Side-chain choices for a minibinder against a Corynebacterium DUF4298 domain-containing protein

The site on this Corynebacterium DUF4298 domain-containing protein posed a problem of mixed chemistry. Its mostly helical surface placed tryptophans, tyrosines and a methionine beside several acidic residues, so a binder had to cover greasy side chains without stranding carboxylates away from water or a polar partner.

Target sequence: MPAPSTCVERAGNVICAYNGTMAAEQMKRIQVNDERLTQITRFNNAHENFPEDLAQAWDTLKPLIAYYEGQWSRDLAETDAAYGVLSEDGVWNEMGNFYDLLKELSQVSTRIIEEYEGENAVE

Starting binder, 93 residues: MSLLEQVREASEELEEIPVEGFDDPIARKLLEILRRHMRRLLNGEPASGDADPAVLARIRARADGSNEFFLRLALRMLNLGIEEFREVLARSQ

Predicted starting complex, target first:
Amino acid sequence: MPAPSTCVERAGNVICAYNGTMAAEQMKRIQVNDERLTQITRFNNAHENFPEDLAQAWDTLKPLIAYYEGQWSRDLAETDAAYGVLSEDGVWNEMGNFYDLLKELSQVSTRIIEEYEGENAVE
Amino acid sequence: MSLLEQVREASEELEEIPVEGFDDPIARKLLEILRRHMRRLLNGEPASGDADPAVLARIRARADGSNEFFLRLALRMLNLGIEEFREVLARSQ
Repeated sequence: MPAPSTCVERAGNVICAYNGTMAAEQMKRIQVNDERLTQITRFNNAHENFPEDLAQAWDTLKPLIAYYEGQWSRDLAETDAAYGVLSEDGVWNEMGNFYDLLKELSQVSTRIIEEYEGENAVE
Repeated sequence: MSLLEQVREASEELEEIPVEGFDDPIARKLLEILRRHMRRLLNGEPASGDADPAVLARIRARADGSNEFFLRLALRMLNLGIEEFREVLARSQ
């Protein structure tokens, strides 16, 4: 049974002049893309409920904003309690963090959808 | 007039309320807190001087007038506060 006829080392690889090298590169390609599939499957499963979680977070934040807009300053003036909600920045910073998250999600998801549709568009 | 100009005009109106007209020390403290808070937020200043650069950049971006939500919220807080303090002054005459 024939052994490889020649083997040449190039850039740290041994390349032989028959099917063994082709099968190894095919297997590497499959393994790399199988891992990519595994990673995106895990991502999709982990974030399946994120739109609903986001809506629930907004339902939590809305009454907090109303408190900040109205009663917050009076409570701050009338008490020295060491709650985070009575900090000078706490509510403002978390409103901002939530808004920034939404803005970045919108920008990233719009960009990705445009890439999807641009790759498939006839235009 | 722009929303940013409305906010700044309301902030100036808040600064003009005579704190000496209040007999109630809680009302004076309330006015002082709202003034300091609004100045700091509208100038993009952290409550603590030790904010890291990423936090500071976010605070400044929220103050630059491009975020309509924060400007509308600030304007509502200013207008409600001004209304309340004017009522206090009217009762204290």

All structures and outcomes here came from a structural model, so they are plausible predictions that remain unverified by experiment. Each trial made one or more swaps in the parent, meaning the best design up to that point. Residues belong to the binder unless marked as the target's.

1. Phe70 to Leu changed a helix 4 ring that lay against target Trp92, Met95, Gly96 and Tyr99. Computed binding fell sharply, and the starting design remained the parent. The model could not place the variant with confidence. Leucine is smaller and not flat, so in this background it may have covered the patch too poorly.

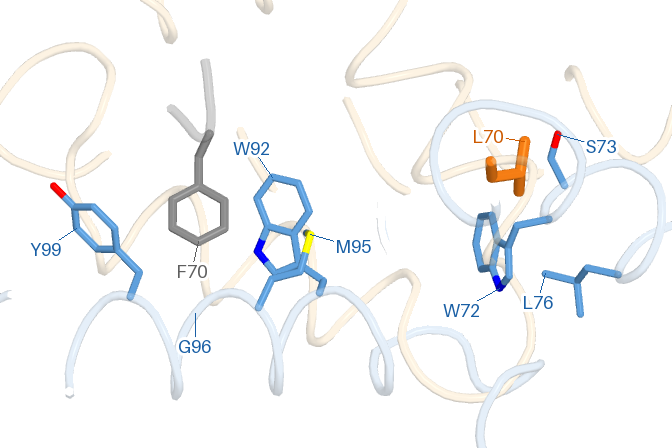
Phe70 to Leu laid onto the parent's pose, with the old side chain gray, the new one orange and target residues, including Trp92, Met95 and Tyr99, blue. Dashes in these pictures mark polar contacts in a single prediction; the text follows the consensus of the predictions, so the two can differ.

2. Phe70 to Leu was next paired with Leu73 to Ser, which removed a helix 4 side chain touching target Tyr68, Glu69 and Met95. By the model, this design was more likely to bind, and it became the parent. Leu70 met target Trp92, Met95 and Gly96, while Ser73 hydrogen-bonded to target Glu69. Elsewhere, Phe69 reached target Trp58 and Ile65, and Glu84 formed a salt bridge with target Arg74. Since Leu70 alone had fared badly, Ser73 accounted for the rescue, perhaps because a small polar residue let the helix settle differently. Serine was never tried alongside Phe70, so whether Leu70 itself helped remained open.

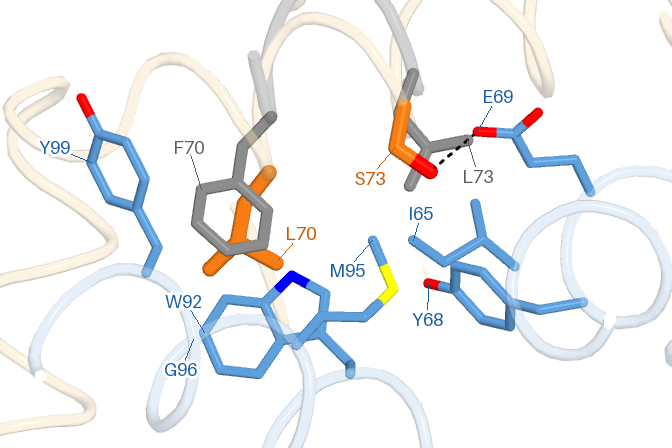
Leu73 to Ser and Phe70 to Leu, with target Tyr68, Glu69, Trp92 and Met95.

3. Met77 to Ile altered a helix 4 residue resting on target Tyr68, Glu69 and Trp72. The result was a large drop in computed binding, and the swap was discarded. No reliable pose emerged. Isoleucine branches next to the backbone and probably could not follow the aromatic surface as flexible methionine did.

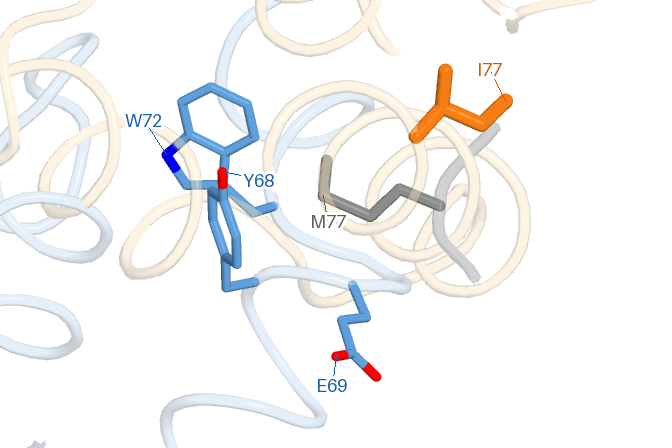
Met77 to Ile laid onto the parent's pose, beside target Tyr68, Glu69 and Trp72.

4. Arg76 to Phe and Glu84 to Gln removed the helix 4 charges that paired with target Glu69 and Arg74, respectively. Computed binding was about unchanged, and the parent was kept. Phe76 leaned on target Glu69, Gln84 had no lasting partner, and Phe69 picked up target Phe98. Either those salt bridges contributed little, as is common near solvent, or the new packing offset their loss.

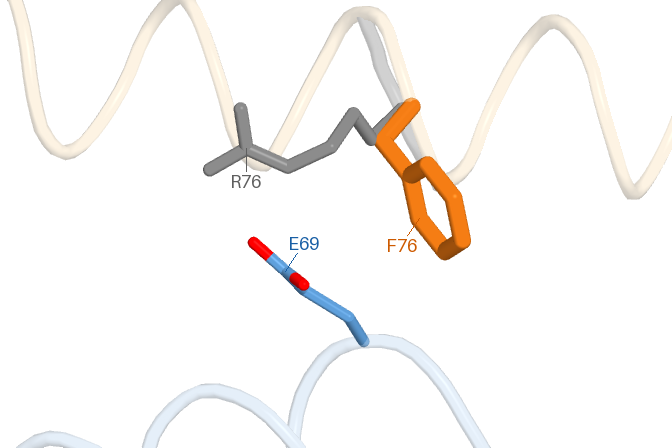
Arg76 to Phe next to target Glu69.

5. Arg58 to Tyr replaced a helix 3 residue that only grazed target Asn97 and Asp100. The model judged the variant far less likely to bind, so Arg58 stayed. Its placement was uncertain, and the sparse original contacts did not explain so large an effect. Longer-range attraction to the acidic surface may have mattered, or the ring may have lacked room.

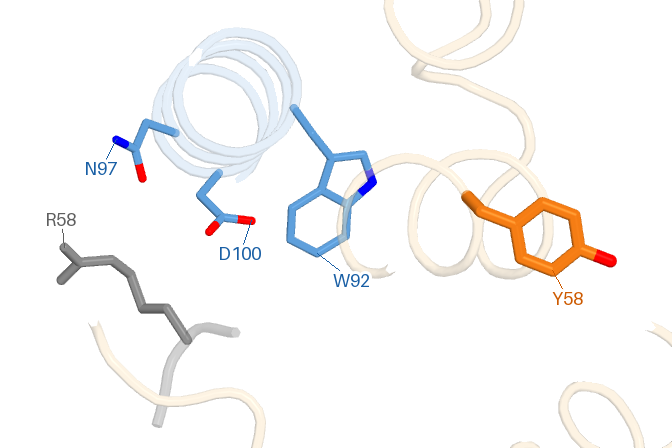
Arg58 to Tyr overlaid on the parent's pose, with target Trp92, Asn97 and Asp100.

6. Arg40 to Asp came with Ala47 to Ile. Arg40, on helix 2, had a salt bridge to target Glu88, while Ala47, in a loop, touched target Asp89 and hydrogen-bonded to it through the backbone. Computed binding went down steeply, and neither swap was kept. The model found no convincing arrangement. Aspartate probably repelled the acidic target loop, and isoleucine may have crowded it, but the effects were not separated.

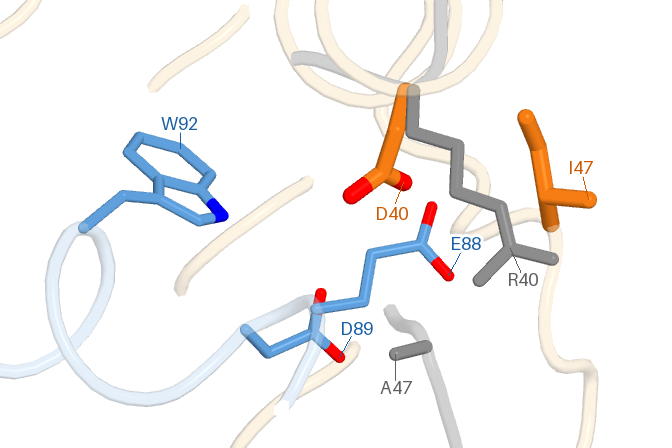
Arg40 to Asp and Ala47 to Ile, with target Glu88, Asp89 and Trp92.

7. Glu68 to Ala and Ser73 to Arg both lay on helix 4, where Glu68 brushed target Tyr99 and Ser73 hydrogen-bonded to target Glu69. This pair was much less likely to bind, by the model, and the parent stood. There was no dependable pose to inspect. Arginine might seem a natural partner for glutamate, but it may have been too bulky here. A cost from Ala68 could not be excluded.

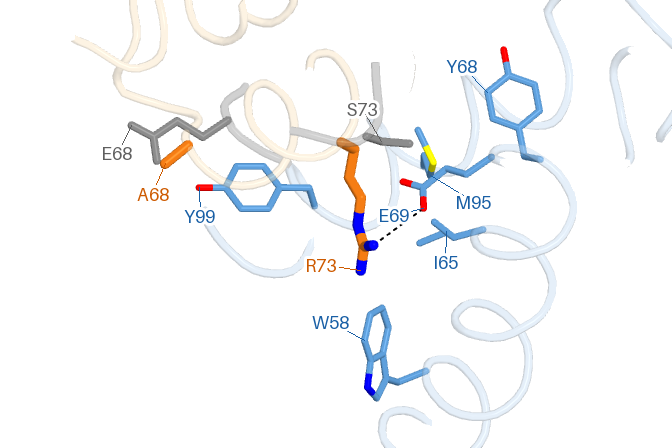
Ser73 to Arg and Glu68 to Ala, with target Tyr68, Glu69, Met95 and Tyr99.

8. Pro46 to Asn changed a loop residue at the edge of target Asp89, and Met77 to Phe changed the contact with target Tyr68, Glu69 and Trp72. A large loss of computed binding ruled the pair out. The complex could not be modelled confidently. A rigid ring may have fitted poorly at position 77, and removing proline may have loosened the loop.

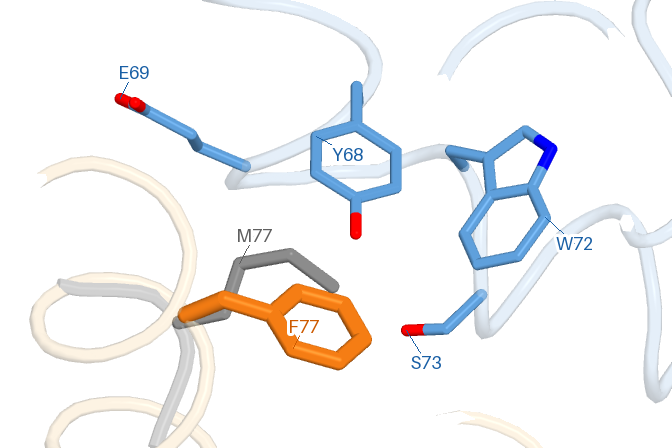
Met77 to Phe among target Tyr68, Glu69, Trp72 and Ser73.

9. Arg36 to Lys altered a helix 2 salt bridge to target Glu88, while Met77 to Val shortened the side chain lying on target Tyr68, Glu69 and Trp72. Computed binding dropped far below that of the parent, which was retained. The pose was again unresolved. Lysine preserved the charge, so suspicion fell on valine, especially as every variant lacking Met77 had fared badly, though this trial did not isolate it.

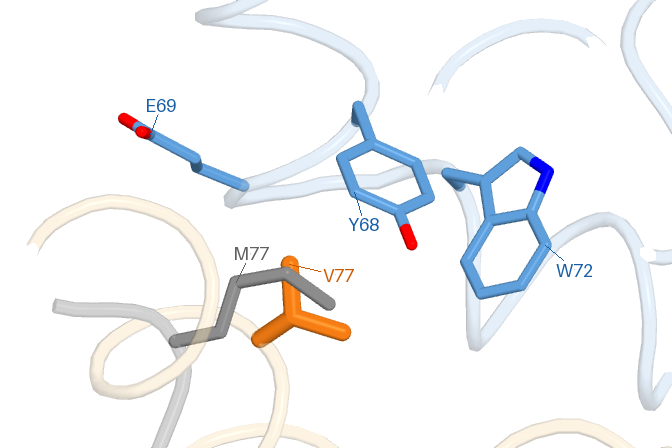
Met77 to Val facing target Tyr68, Glu69 and Trp72.

10. Ile59 to Tyr was combined with Leu80 to Ala. Ile59, on helix 3, scarcely reached target Trp92 and Asn93, and Leu80, on helix 4, had no consistent target contact. Computed binding went up, and both swaps entered the parent. Tyr59 lay against target Asp89 and Trp92 and hydrogen-bonded to target Asp89 and Asn93, while Ala80 stayed out of contact. A ring tipped with a hydroxyl suited this mixed surface, making tyrosine the likelier contributor, although it was not tested alone.

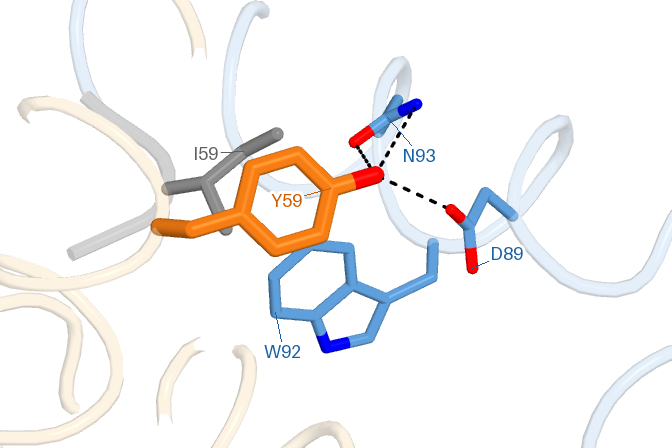
Ile59 to Tyr with target Asp89, Trp92 and Asn93.

11. Arg62 to Phe replaced a helix 3 residue that touched target Trp92, hydrogen-bonded to target Asn97 and the Gly96 backbone, and paired with target Asp100. The variant was more likely to bind, by the model, and took over as parent. Phe62 contacted only target Trp92, but Arg58 now lay against target Trp92 and Gly96 and hydrogen-bonded to target Asn97. Polar links were lost from Lys29, Arg36 and Tyr59 to target Ala77, Glu88 and Asn93, respectively. Aromatic packing, with Arg58 assuming part of the old role of Arg62, apparently outweighed those losses.

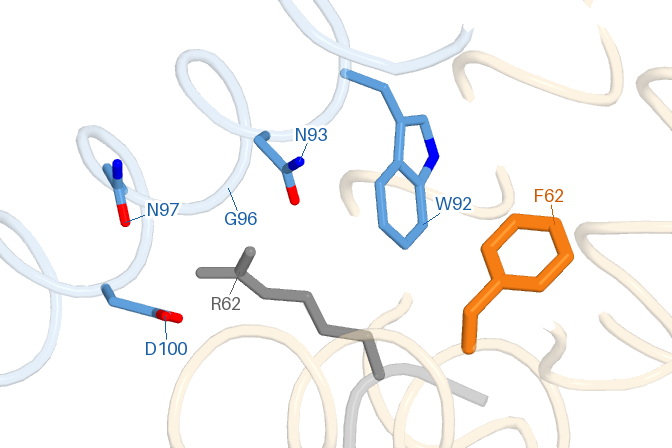
Arg62 to Phe with target Trp92, Gly96, Asn97 and Asp100.

12. Lys29 to Met changed a helix 2 contact with target Ala77, and Leu70 to Ile reshaped the side chain on target Trp92, Met95 and Gly96. Computed binding fell heavily, so both were dropped. The model settled on no trustworthy pose. Moving the branch toward the backbone may have spoiled the fit at position 70, although Met29 could have shared the blame.

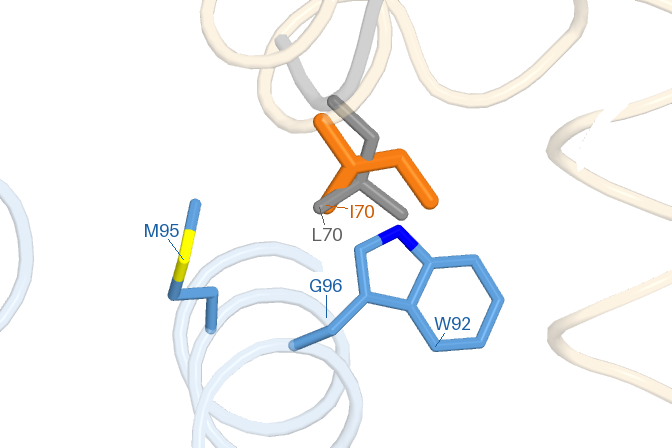
Leu70 to Ile beside target Trp92, Met95 and Gly96.

13. Ile33 to Asn and Asn67 to Val changed a helix 2 residue on target Leu76 and Ala77 and a loop residue on target Tyr99. The model rated this design less likely to bind, leaving the parent in place. Val67 still met target Tyr99, but Asn33 only skimmed target Ala77, which Leu30 now touched. Arg40 and Leu70 lost their packing against target Glu88 and Gly96, respectively. Loss of hydrophobic cover at position 33 was the most plausible cause.

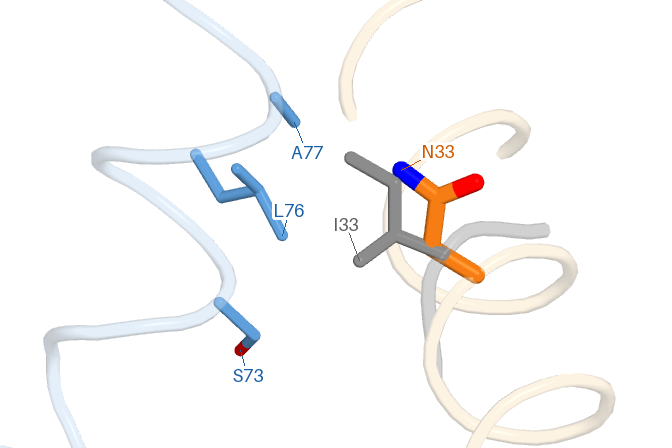
Ile33 to Asn near target Ser73, Leu76 and Ala77.

14. Leu30 to Lys changed a helix 2 residue against target Ser73 and Arg74, and Arg76 to Gly removed the salt bridge to target Glu69. Computed binding was far lower, and neither swap survived. The binder adopted a different pose, with Lys30 touching target Trp92 and hydrogen-bonding to its backbone, and Gly76 just reaching target Glu88. A charge at a packing position, a helix-weakening glycine, or both may have undermined the original arrangement.

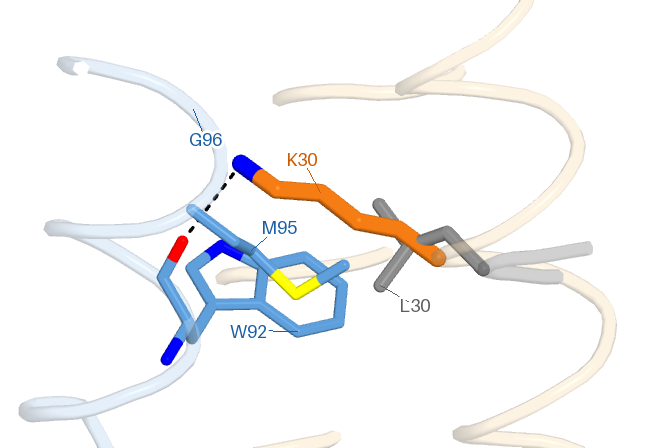
Leu30 to Lys, with the parent laid onto the variant's pose, near target Trp92, Met95 and Gly96.

15. Ile26 to Tyr and His37 to Val both sat on helix 2. Ile26 touched target Ala77 and Glu78, while His37 lay against target Tyr68 and Trp72 and hydrogen-bonded to that tyrosine. Computed binding went down, and the parent was unchanged. Tyr26 added target Arg74, Ile33 reached target Trp72, and Arg36 regained target Glu88. However, Val37 kept only target Trp72, and Met77 and Arg58 lost target Trp72 and Trp92, respectively. Losing histidine's ring and hydrogen bond probably cost more than the additions returned.

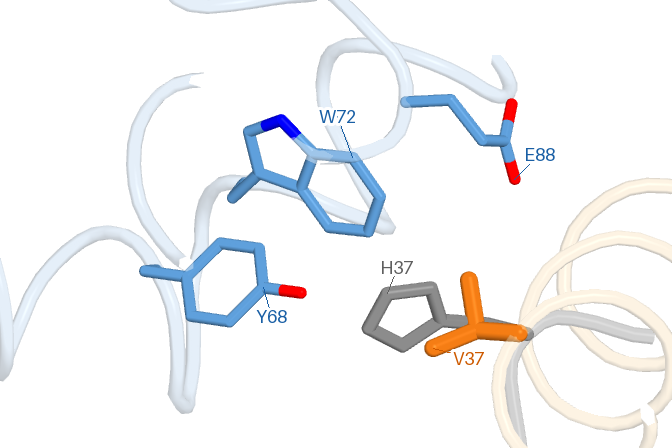
His37 to Val with target Tyr68, Trp72 and Glu88.

16. Ser73 to Thr added a methyl group to the residue hydrogen-bonded to target Glu69. By the model, the variant was less likely to bind, so serine stayed. Thr73 touched target Tyr68, Glu69 and Met95, as leucine once had, but lacked the hydrogen bond, and Ile26 slipped off target Ala77. The extra bulk likely kept the hydroxyl from pointing toward the carboxylate.

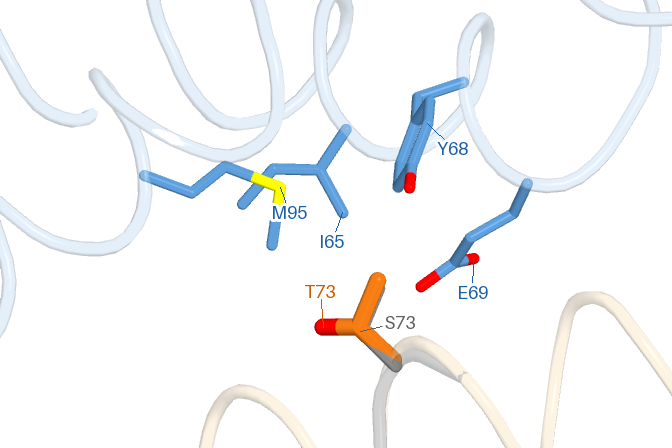
Ser73 to Thr among target Ile65, Tyr68, Glu69 and Met95.

The best design overall came from trial 11 and was far more likely to bind than the start, by the model. It carried Ile59 to Tyr, Arg62 to Phe, Phe70 to Leu, Leu73 to Ser and Leu80 to Ala.

Final sequence: MSLLEQVREASEELEEIPVEGFDDPIARKLLEILRRHMRRLLNGEPASGDADPAVLARYRAFADGSNEFLLRSALRMLNAGIEEFREVLARSQ

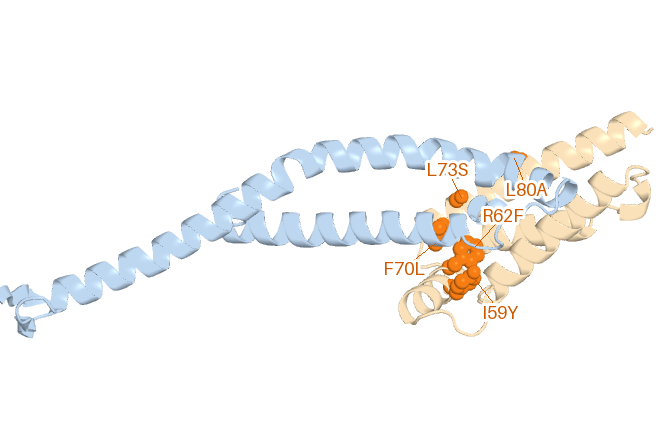
The whole final complex, with the target pale blue, the binder pale orange and the side chains that differ from the start as orange spheres.

The predictions favored a binder that covered both aromatic patches with closely fitted side chains. Around target Trp92, that meant Leu41, aromatic residues at 59 and 62, and Leu70, provided position 73 held a small serine able to bond to target Glu69. At target Tyr68 and Trp72, it meant flexible Met77 and hydrogen-bonding His37, with hydrophobic Leu30 and Ile33 extending the contact along the target helix. The acidic edges were best met by Arg40 near target Glu88 and Asp89, small Ala47 against the same loop, and Arg58 near target Asp100. The charges at 76 and 84 looked replaceable.

The model disfavored extra bulk at 73, isoleucine at 77 and tyrosine at 58. On the weaker evidence of paired swaps, it also disfavored valine or phenylalanine at 77, isoleucine at 70 or 47, valine at 37, an acid at 40, polar residues at 30 or 33, and glycine at 76.